# Binder substitutions against Cgi121

The target is the EKC/KEOPS complex subunit Cgi121 from Chloropicon.

Target sequence: MTQAETIQFEAHPDWVLKCKLFTHVTNAADLVTHITSGNLPMKTSLINATLVPDLLPLYVAGDKALRSLQSDKGLSTRTLGSELLYNLSGSRHIRDALIKFGVKDSTSILLAWFEGGKEGDEENGDVSDLIKGSVADLGDLHLGLDQSQVVDWYKIHDKELTNASLTDCVVFRIGAKDFLDKKQK

Starting binder: MITFKELQKMAKEDGESLGIAYILYMLRRGIYVDEEIIEKLKKSKNPDVRKAAEEYEKKKKLK

Modelled complex:
Amino acid sequence: MTQAETIQFEAHPDWVLKCKLFTHVTNAADLVTHITSGNLPMKTSLINATLVPDLLPLYVAGDKALRSLQSDKGLSTRTLGSELLYNLSGSRHIRDALIKFGVKDSTSILLAWFEGGKEGDEENGDVSDLIKGSVADLGDLHLGLDQSQVVDWYKIHDKELTNASLTDCVVFRIGAKDFLDKKQK
Amino acid sequence: MITFKELQKMAKEDGESLGIAYILYMLRRGIYVDEEIIEKLKKSKNPDVRKAAEEYEKKKKLK
Repeated sequence: MTQAETIQFEAHPDWVLKCKLFTHVTNAADLVTHITSGNLPMKTSLINATLVPDLLPLYVAGDKALRSLQSDKGLSTRTLGSELLYNLSGSRHIRDALIKFGVKDSTSILLAWFEGGKEGDEENGDVSDLIKGSVADLGDLHLGLDQSQVVDWYKIHDKELTNASLTDCVVFRIGAKDFLDKKQK
Repeated sequence: MITFKELQKMAKEDGESLGIAYILYMLRRGIYVDEEIIEKLKKSKNPDVRKAAEEYEKKKKLK
């Protein structure tokens, strides 16, 4: 039974990514208001959990966000929190990614937040108190999965699923997105 | 499927991000990847990805 997870990145020793799964969430509209009014911590993501087949995609997206933060080019989005959603989507279309993977009317939400960096950070990314729902076992993430939506969004072909897991296909697309970008100049 | 710990080890050994390490893992294992994507990977600026994509395609043709 695991209600929270903390991930340490070997390549980013000053950073961790933490997550919790909430189910039976009744106040997604209030959470959207916090996001649109700029009242969500900069290192925090509220994620539509039905699109997350496993935690490994989240961790790969997190590594990518931290690499962008530390790069000369910087983040593609405004915050680490939005960058995690953007990277998780595997899409090059930031607005569409944030809409699809963000909370809108979600009843299953994956709360993720980064902690760390070189400077002391006063921001508490754990906004569990804002979420009206039940903290679930992270092992239950698969129970709410909308596989048809995942397959449709990531454009996963049936042939791929005969030889690879859904998680393999998703992680591959997250890793390949900017790498395959024709404008990677 | 590999674990996060295994992926981090592979990424360290490859000198790559977790995402690129996963791409290399799938290509080297021969896990099916769409032909359109393979063609794009063969044109990658990353020499390890190019080599792995070329080797993947060569092995697929020998089947």

All structures and binding effects here are computed predictions, not experimental results.

## F4W/L7I/Y22K

In the binder's first helix, Phe4 rests against target Ile7, Phe9, Leu56 and Tyr59, while Leu7 grazes Leu56 and Val60. Tyr22, in the second helix, contacts target Leu56 and Val171 and hydrogen-bonds to Asp168. Predicted binding is greatly reduced, and the variant cannot be placed reliably on the target. Added bulk or a charge near this nonpolar surface could be responsible, but no substitution can be singled out.

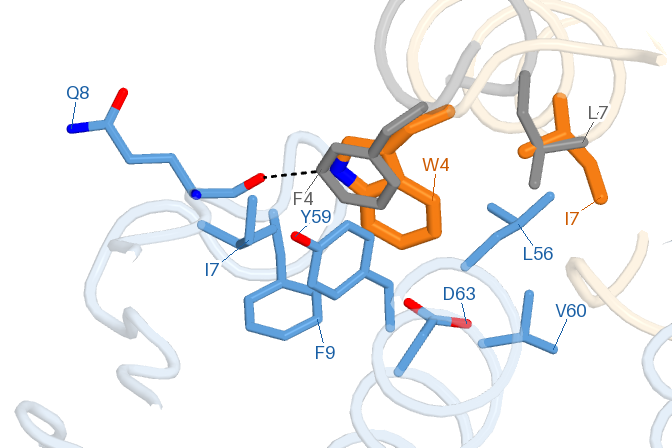
F4W and L7I near target Phe9, Leu56 and Tyr59, with old side chains gray, new ones orange and target residues blue. Here and below, any dashes link polar atoms that lie close in one sampled model; the description keeps to bonds found in a majority of the models.

## E16L

Binder Glu16, in a loop, lightly touches target Arg67. The modelled interaction gets weaker. Leu16 makes a backbone hydrogen bond to Arg67, but removing a negative charge near that arginine may cost more than the bond returns.

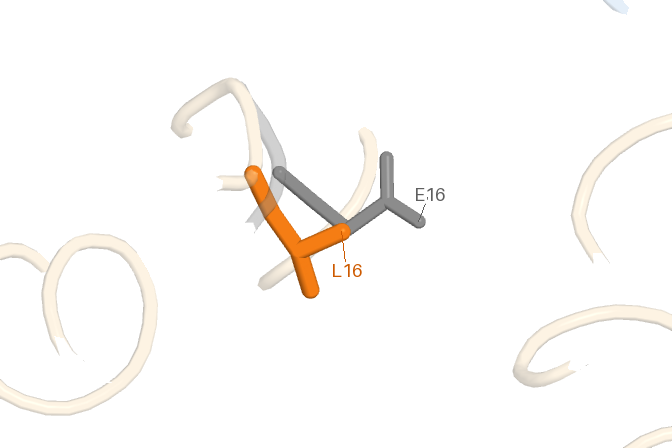
E16L, with no target residue near enough to be drawn.

## F4R

This variant replaces only binder Phe4, which lies against target Ile7, Phe9, Leu56 and Tyr59. Predicted binding is essentially unchanged. Arg4 keeps the Tyr59 contact and forms a salt bridge with target Glu5, while binder Leu7, Gln8 and Leu18 also reach Tyr59. These additions may offset the lost ring.

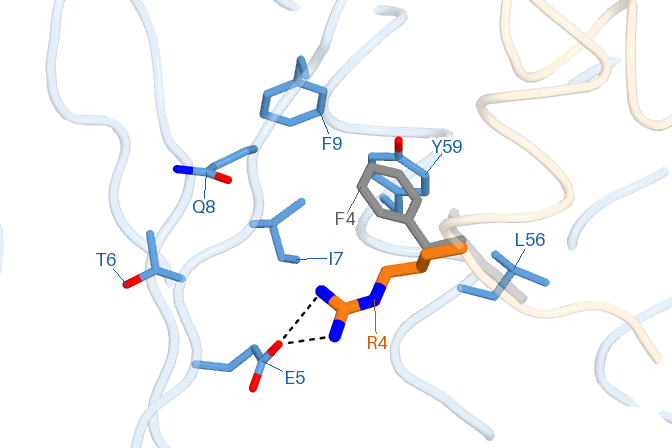
F4R beside target Glu5, Phe9 and Tyr59.

## L18M

Binder Leu18, in the second helix, contacts target Val60 and Asp63, and its backbone hydrogen-bonds to Asp63. The variant comes out level in the prediction. Methionine preserves these contacts, probably because it is nonpolar and similar in size.

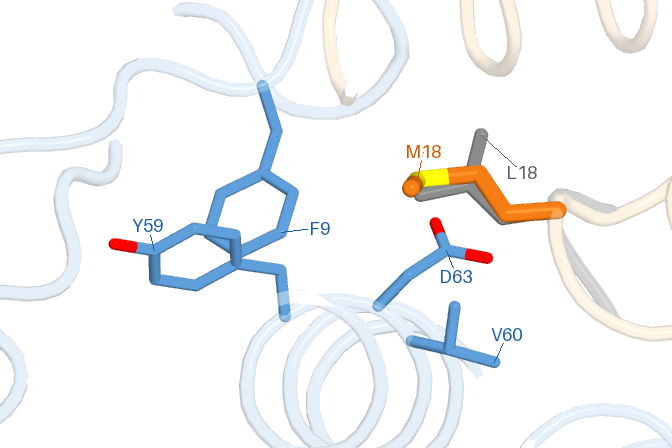
L18M beside target Val60 and Asp63.

## I2V

Binder Ile2, in the N-terminal loop, only brushes target Leu56. Shortening it is predicted to strengthen binding. Val2 brushes Leu56 in the same way, so the contacts do not explain the gain. This variant becomes the parent sequence.

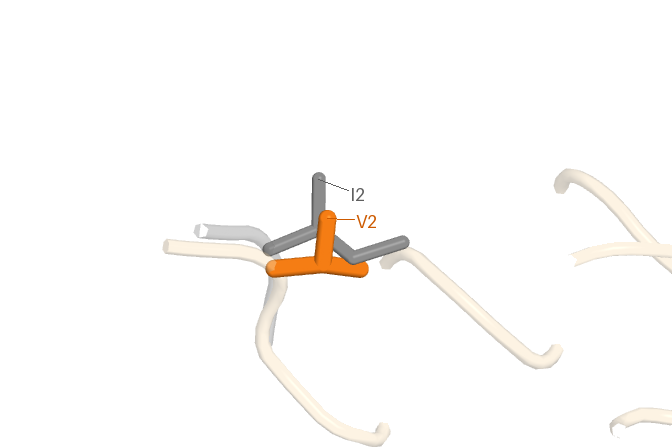
I2V, with no target residue within drawing distance.

## L41F/N46L/D48S

Leu41, in the binder's third helix, meets target Phe172 and Phe179; loop residue Asn46 and fourth-helix Asp48 have no lasting target contact. There is no clear predicted gain or loss. Phe41 adds target Ala176, Leu46 grazes Phe179 and Ser48 stays clear. Binder Tyr32 loses a backbone hydrogen bond to target Asn163 and Asp34 leaves His157, perhaps cancelling any benefit.

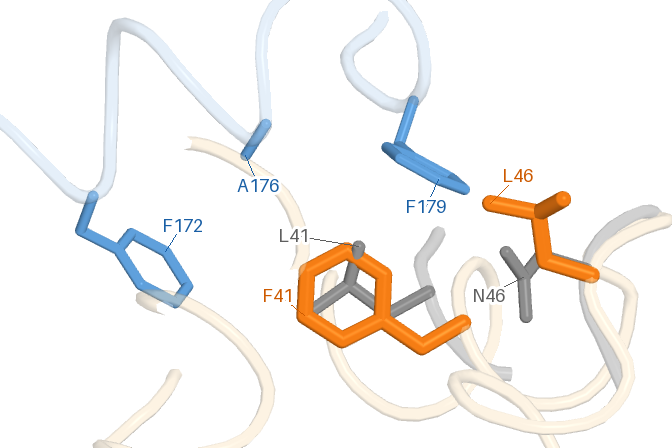
L41F and N46L with target Phe172, Ala176 and Phe179.

## F4V/L18R/M26F

In the parent sequence, Phe4 covers the target patch around Tyr59, Leu18 meets Val60 and Asp63, and second-helix Met26 meets Asp168 and Phe172. The variant comes out far behind in the prediction, and the binder shifts. Val4 loses target Ile7 and Phe9, while Phe26 keeps the methionine's partners. Arg18 forms a salt bridge with Asp63 but leaves Val60 and approaches the positive Arg67. Repulsion and lost packing may both contribute.

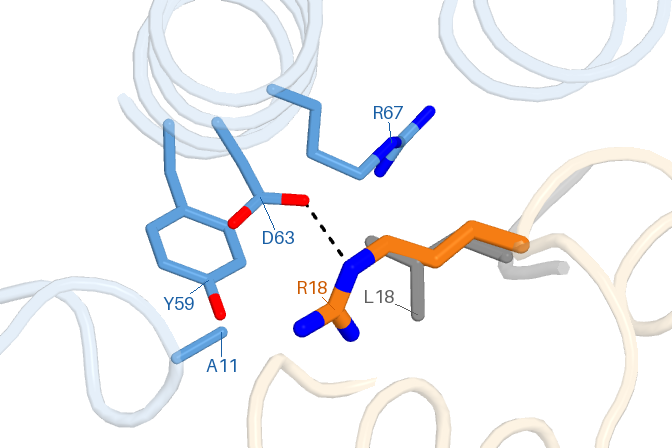
L18R near target Asp63 and Arg67, with the old binder laid onto the new pose.

## Y22M/K40H/N46L

Binder Tyr22 contacts target Leu56 and Val171 and hydrogen-bonds to Asp168, third-helix Lys40 lies against Leu180, and Asn46 has no steady partner. Predicted binding is improved. Met22 gives up the hydrogen bond and Leu56 but reaches Phe172, and both His40 and Leu46 meet Phe179. Binder Val2 also gains a backbone hydrogen bond to Asp168. Better coverage of the target's phenylalanines is a plausible cause, though the credit cannot be divided. This variant is the new parent sequence.

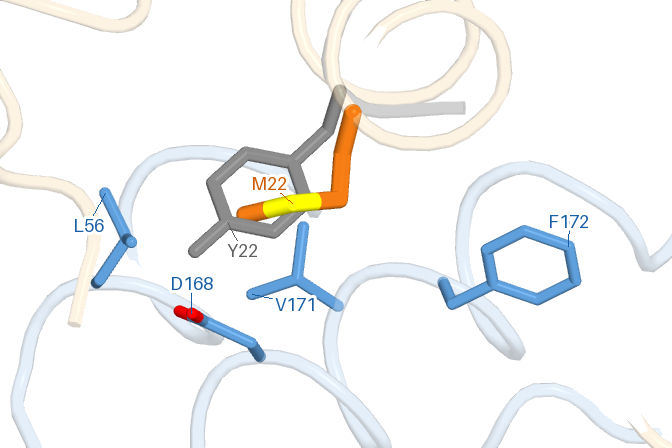
Y22M among target Leu56, Asp168, Val171 and Phe172.

## I23V/M26T/L41F

Binder Ile23, in the second helix, sits over target Phe172, Gly175 and Ala176. Met26 and Leu41 also touch Phe172, and Leu41 reaches Phe179. The modelled interaction stays about as strong. The new residues keep these partners and Phe41 adds Ala176, while binder Ile37 leaves Phe172. The surface seems to accommodate some redistribution of bulk.

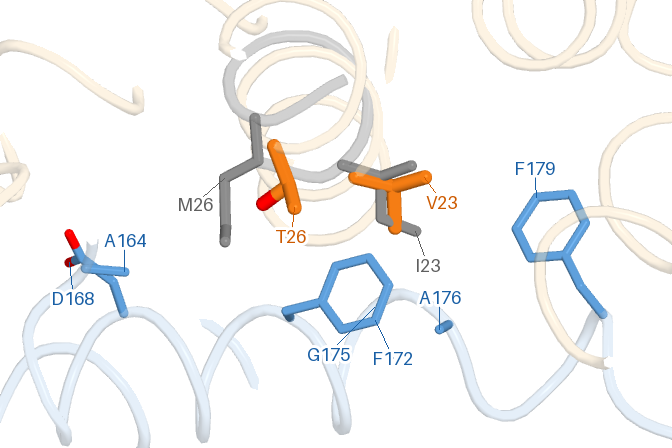
I23V and M26T near target Phe172, Gly175 and Ala176.

## D34E

Binder loop residue Asp34 rests against target His157. Lengthening it leaves predicted binding unchanged. Glu34 only skims target Lys155 and His157, suggesting that a close fit here matters little.

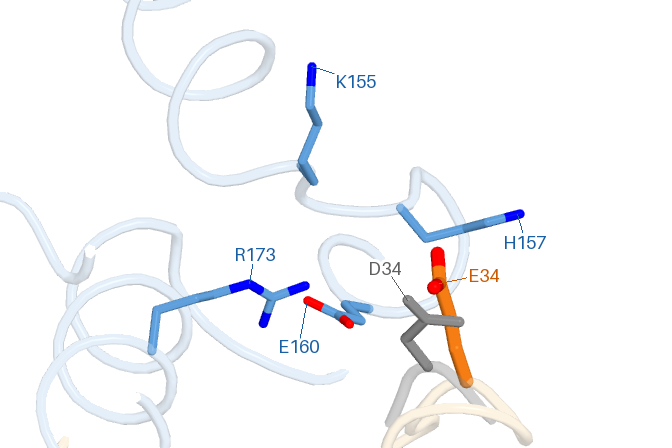
D34E near target Lys155 and His157.

## M26T

Binder Met26, which contacts target Phe172, now changes alone. The prediction hardly moves. Thr26 still reaches the ring, so a long side chain appears unnecessary.

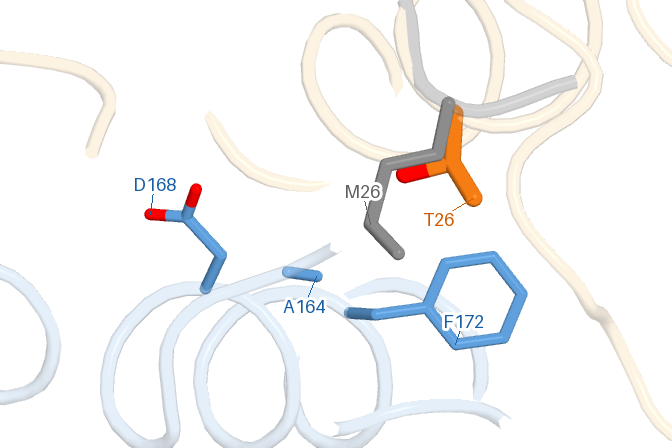
M26T near target Asp168 and Phe172.

## H40N

Binder His40 lies against target Phe179 and Leu180. The variant finishes about even with the parent sequence in the prediction. Asn40 keeps Leu180 and trades Phe179 for a hydrogen bond to target Gln184, apparently a fair exchange.

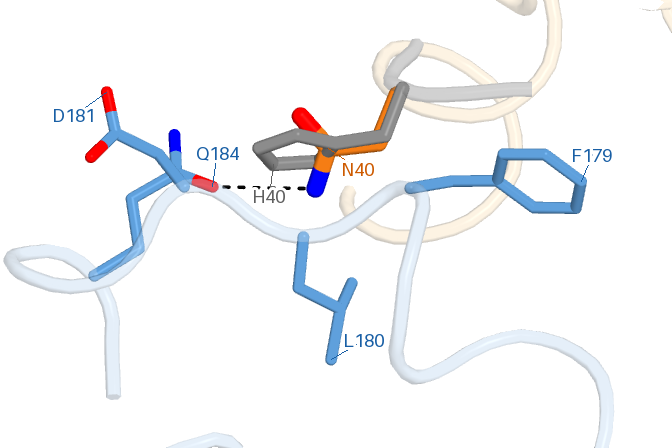
H40N with target Phe179, Leu180 and Gln184.

## M1H/L18Y/M22V

At the binder's N-terminus, Met1 touches target Ser165 and Thr167. Leu18 meets Val60 and Asp63, and Met22 spans Asp168, Val171 and Phe172. The result is a large predicted loss. His1 trades Thr167 for a hydrogen bond to Asp168, Tyr18 adds Phe9, and Val22 no longer reaches Asp168. Binder Gln8 loses its hydrogen bond to the backbone of target Glu10. Crowding at 18 or a gap at 22 is possible, but neither is isolated.

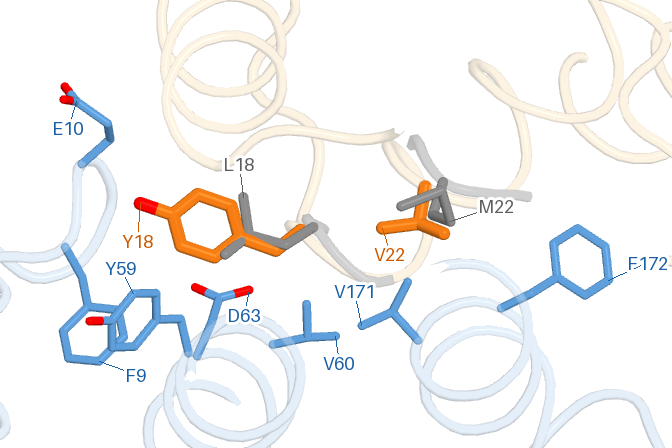
L18Y and M22V with target Phe9, Val60, Asp63, Val171 and Phe172.

## L7S

Binder Leu7 leans on target Leu56. With serine, the modelled interaction gets much weaker. Ser7 scarcely reaches Leu56, and binder Val2 loses its backbone hydrogen bond to target Asp168. A small polar residue probably leaves a nonpolar space unfilled and loosens the binder's N-terminal end.

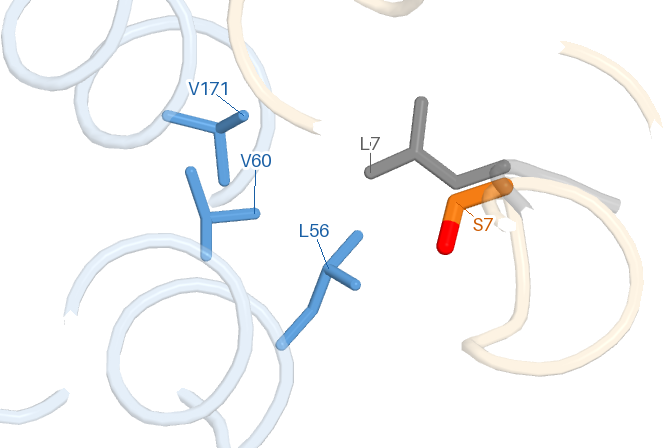
L7S near target Leu56, Val60 and Val171.

## S44N

Binder Ser44, in the loop after the third helix, touches target Phe179. The variant comes out behind in the prediction. Asn44 keeps that contact, but binder Leu46 loses it. The larger residue may disturb the loop, although the same contact disappears with M26T at no clear cost, so the explanation is uncertain.

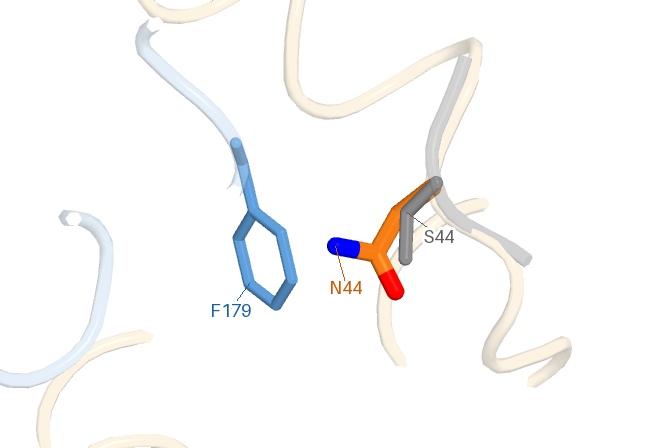
S44N beside target Phe179.

## Y32L

Binder loop residue Tyr32 lies along target Lys159 and Glu160, with a backbone hydrogen bond to Asn163. Predicted binding is about the same. Leu32 retains only Lys159, which suggests that the ring and hydrogen bond are dispensable.

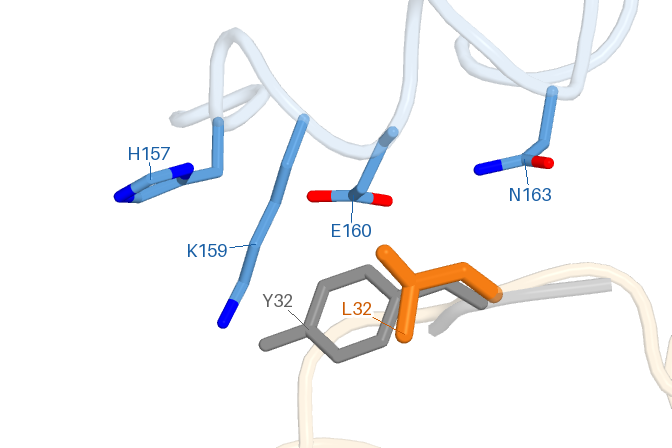
Y32L near target Lys159, Glu160 and Asn163.

## L18K

The parent sequence holds Leu18 against target Val60 and Asp63. Lysine is predicted to weaken binding severely, and no dependable bound arrangement emerges. Despite the nearby acid, a charge probably suits this spot beside Val60 poorly. That reading fits the tolerance of methionine and the predicted loss in the variant containing Arg18.

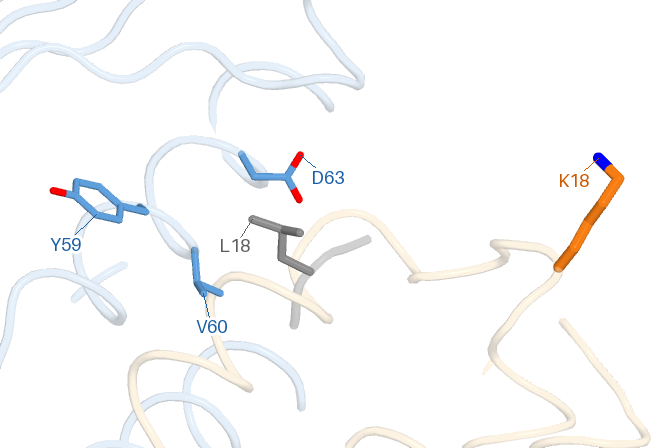
L18K near target Tyr59, Val60 and Asp63, with the variant laid onto the parent sequence's pose.

## The resulting design

The best design carries I2V/Y22M/K40H/N46L. It comes out ahead of the starting binder in the prediction, and its interface is modelled with confidence.

Final binder: MVTFKELQKMAKEDGESLGIAMILYMLRRGIYVDEEIIEHLKKSKLPDVRKAAEEYEKKKKLK

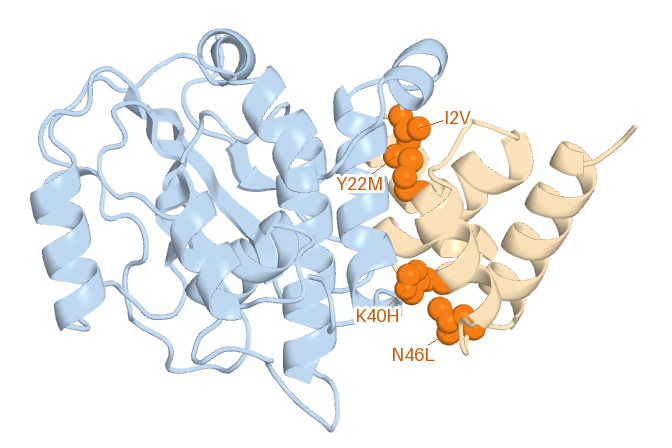
The final complex, with the target pale blue, the binder pale orange and side chains that differ from the start as orange spheres.

## What the predictions favor

The predictions favor nonpolar coverage of two target regions. At Leu56, Tyr59 and Val60, the clearest preferences are leucine at binder position 7 and leucine or methionine at 18. Position 4 accepts phenylalanine, or arginine reaching target Glu5. Valine is favored over isoleucine at 2, for no evident reason.

Along the target helix bearing Phe172 and Phe179, binder positions 20, 22, 23, 26, 41 and 46 supply mostly nonpolar contacts. Met22, His40 and Leu46 are favored as a set. Threonine serves at 26 and asparagine at 40, while Val23 and Phe41 are tolerated in combination with other substitutions. Binder loop positions 32 and 34 also allow some variation.

The predictions argue most strongly against serine at binder position 7 and lysine at 18. They also favor keeping Glu16 near target Arg67 and the small Ser44 beside Phe179. Arginine or tyrosine at 18 and lysine or valine at 22 warrant caution, though each appears only alongside other substitutions.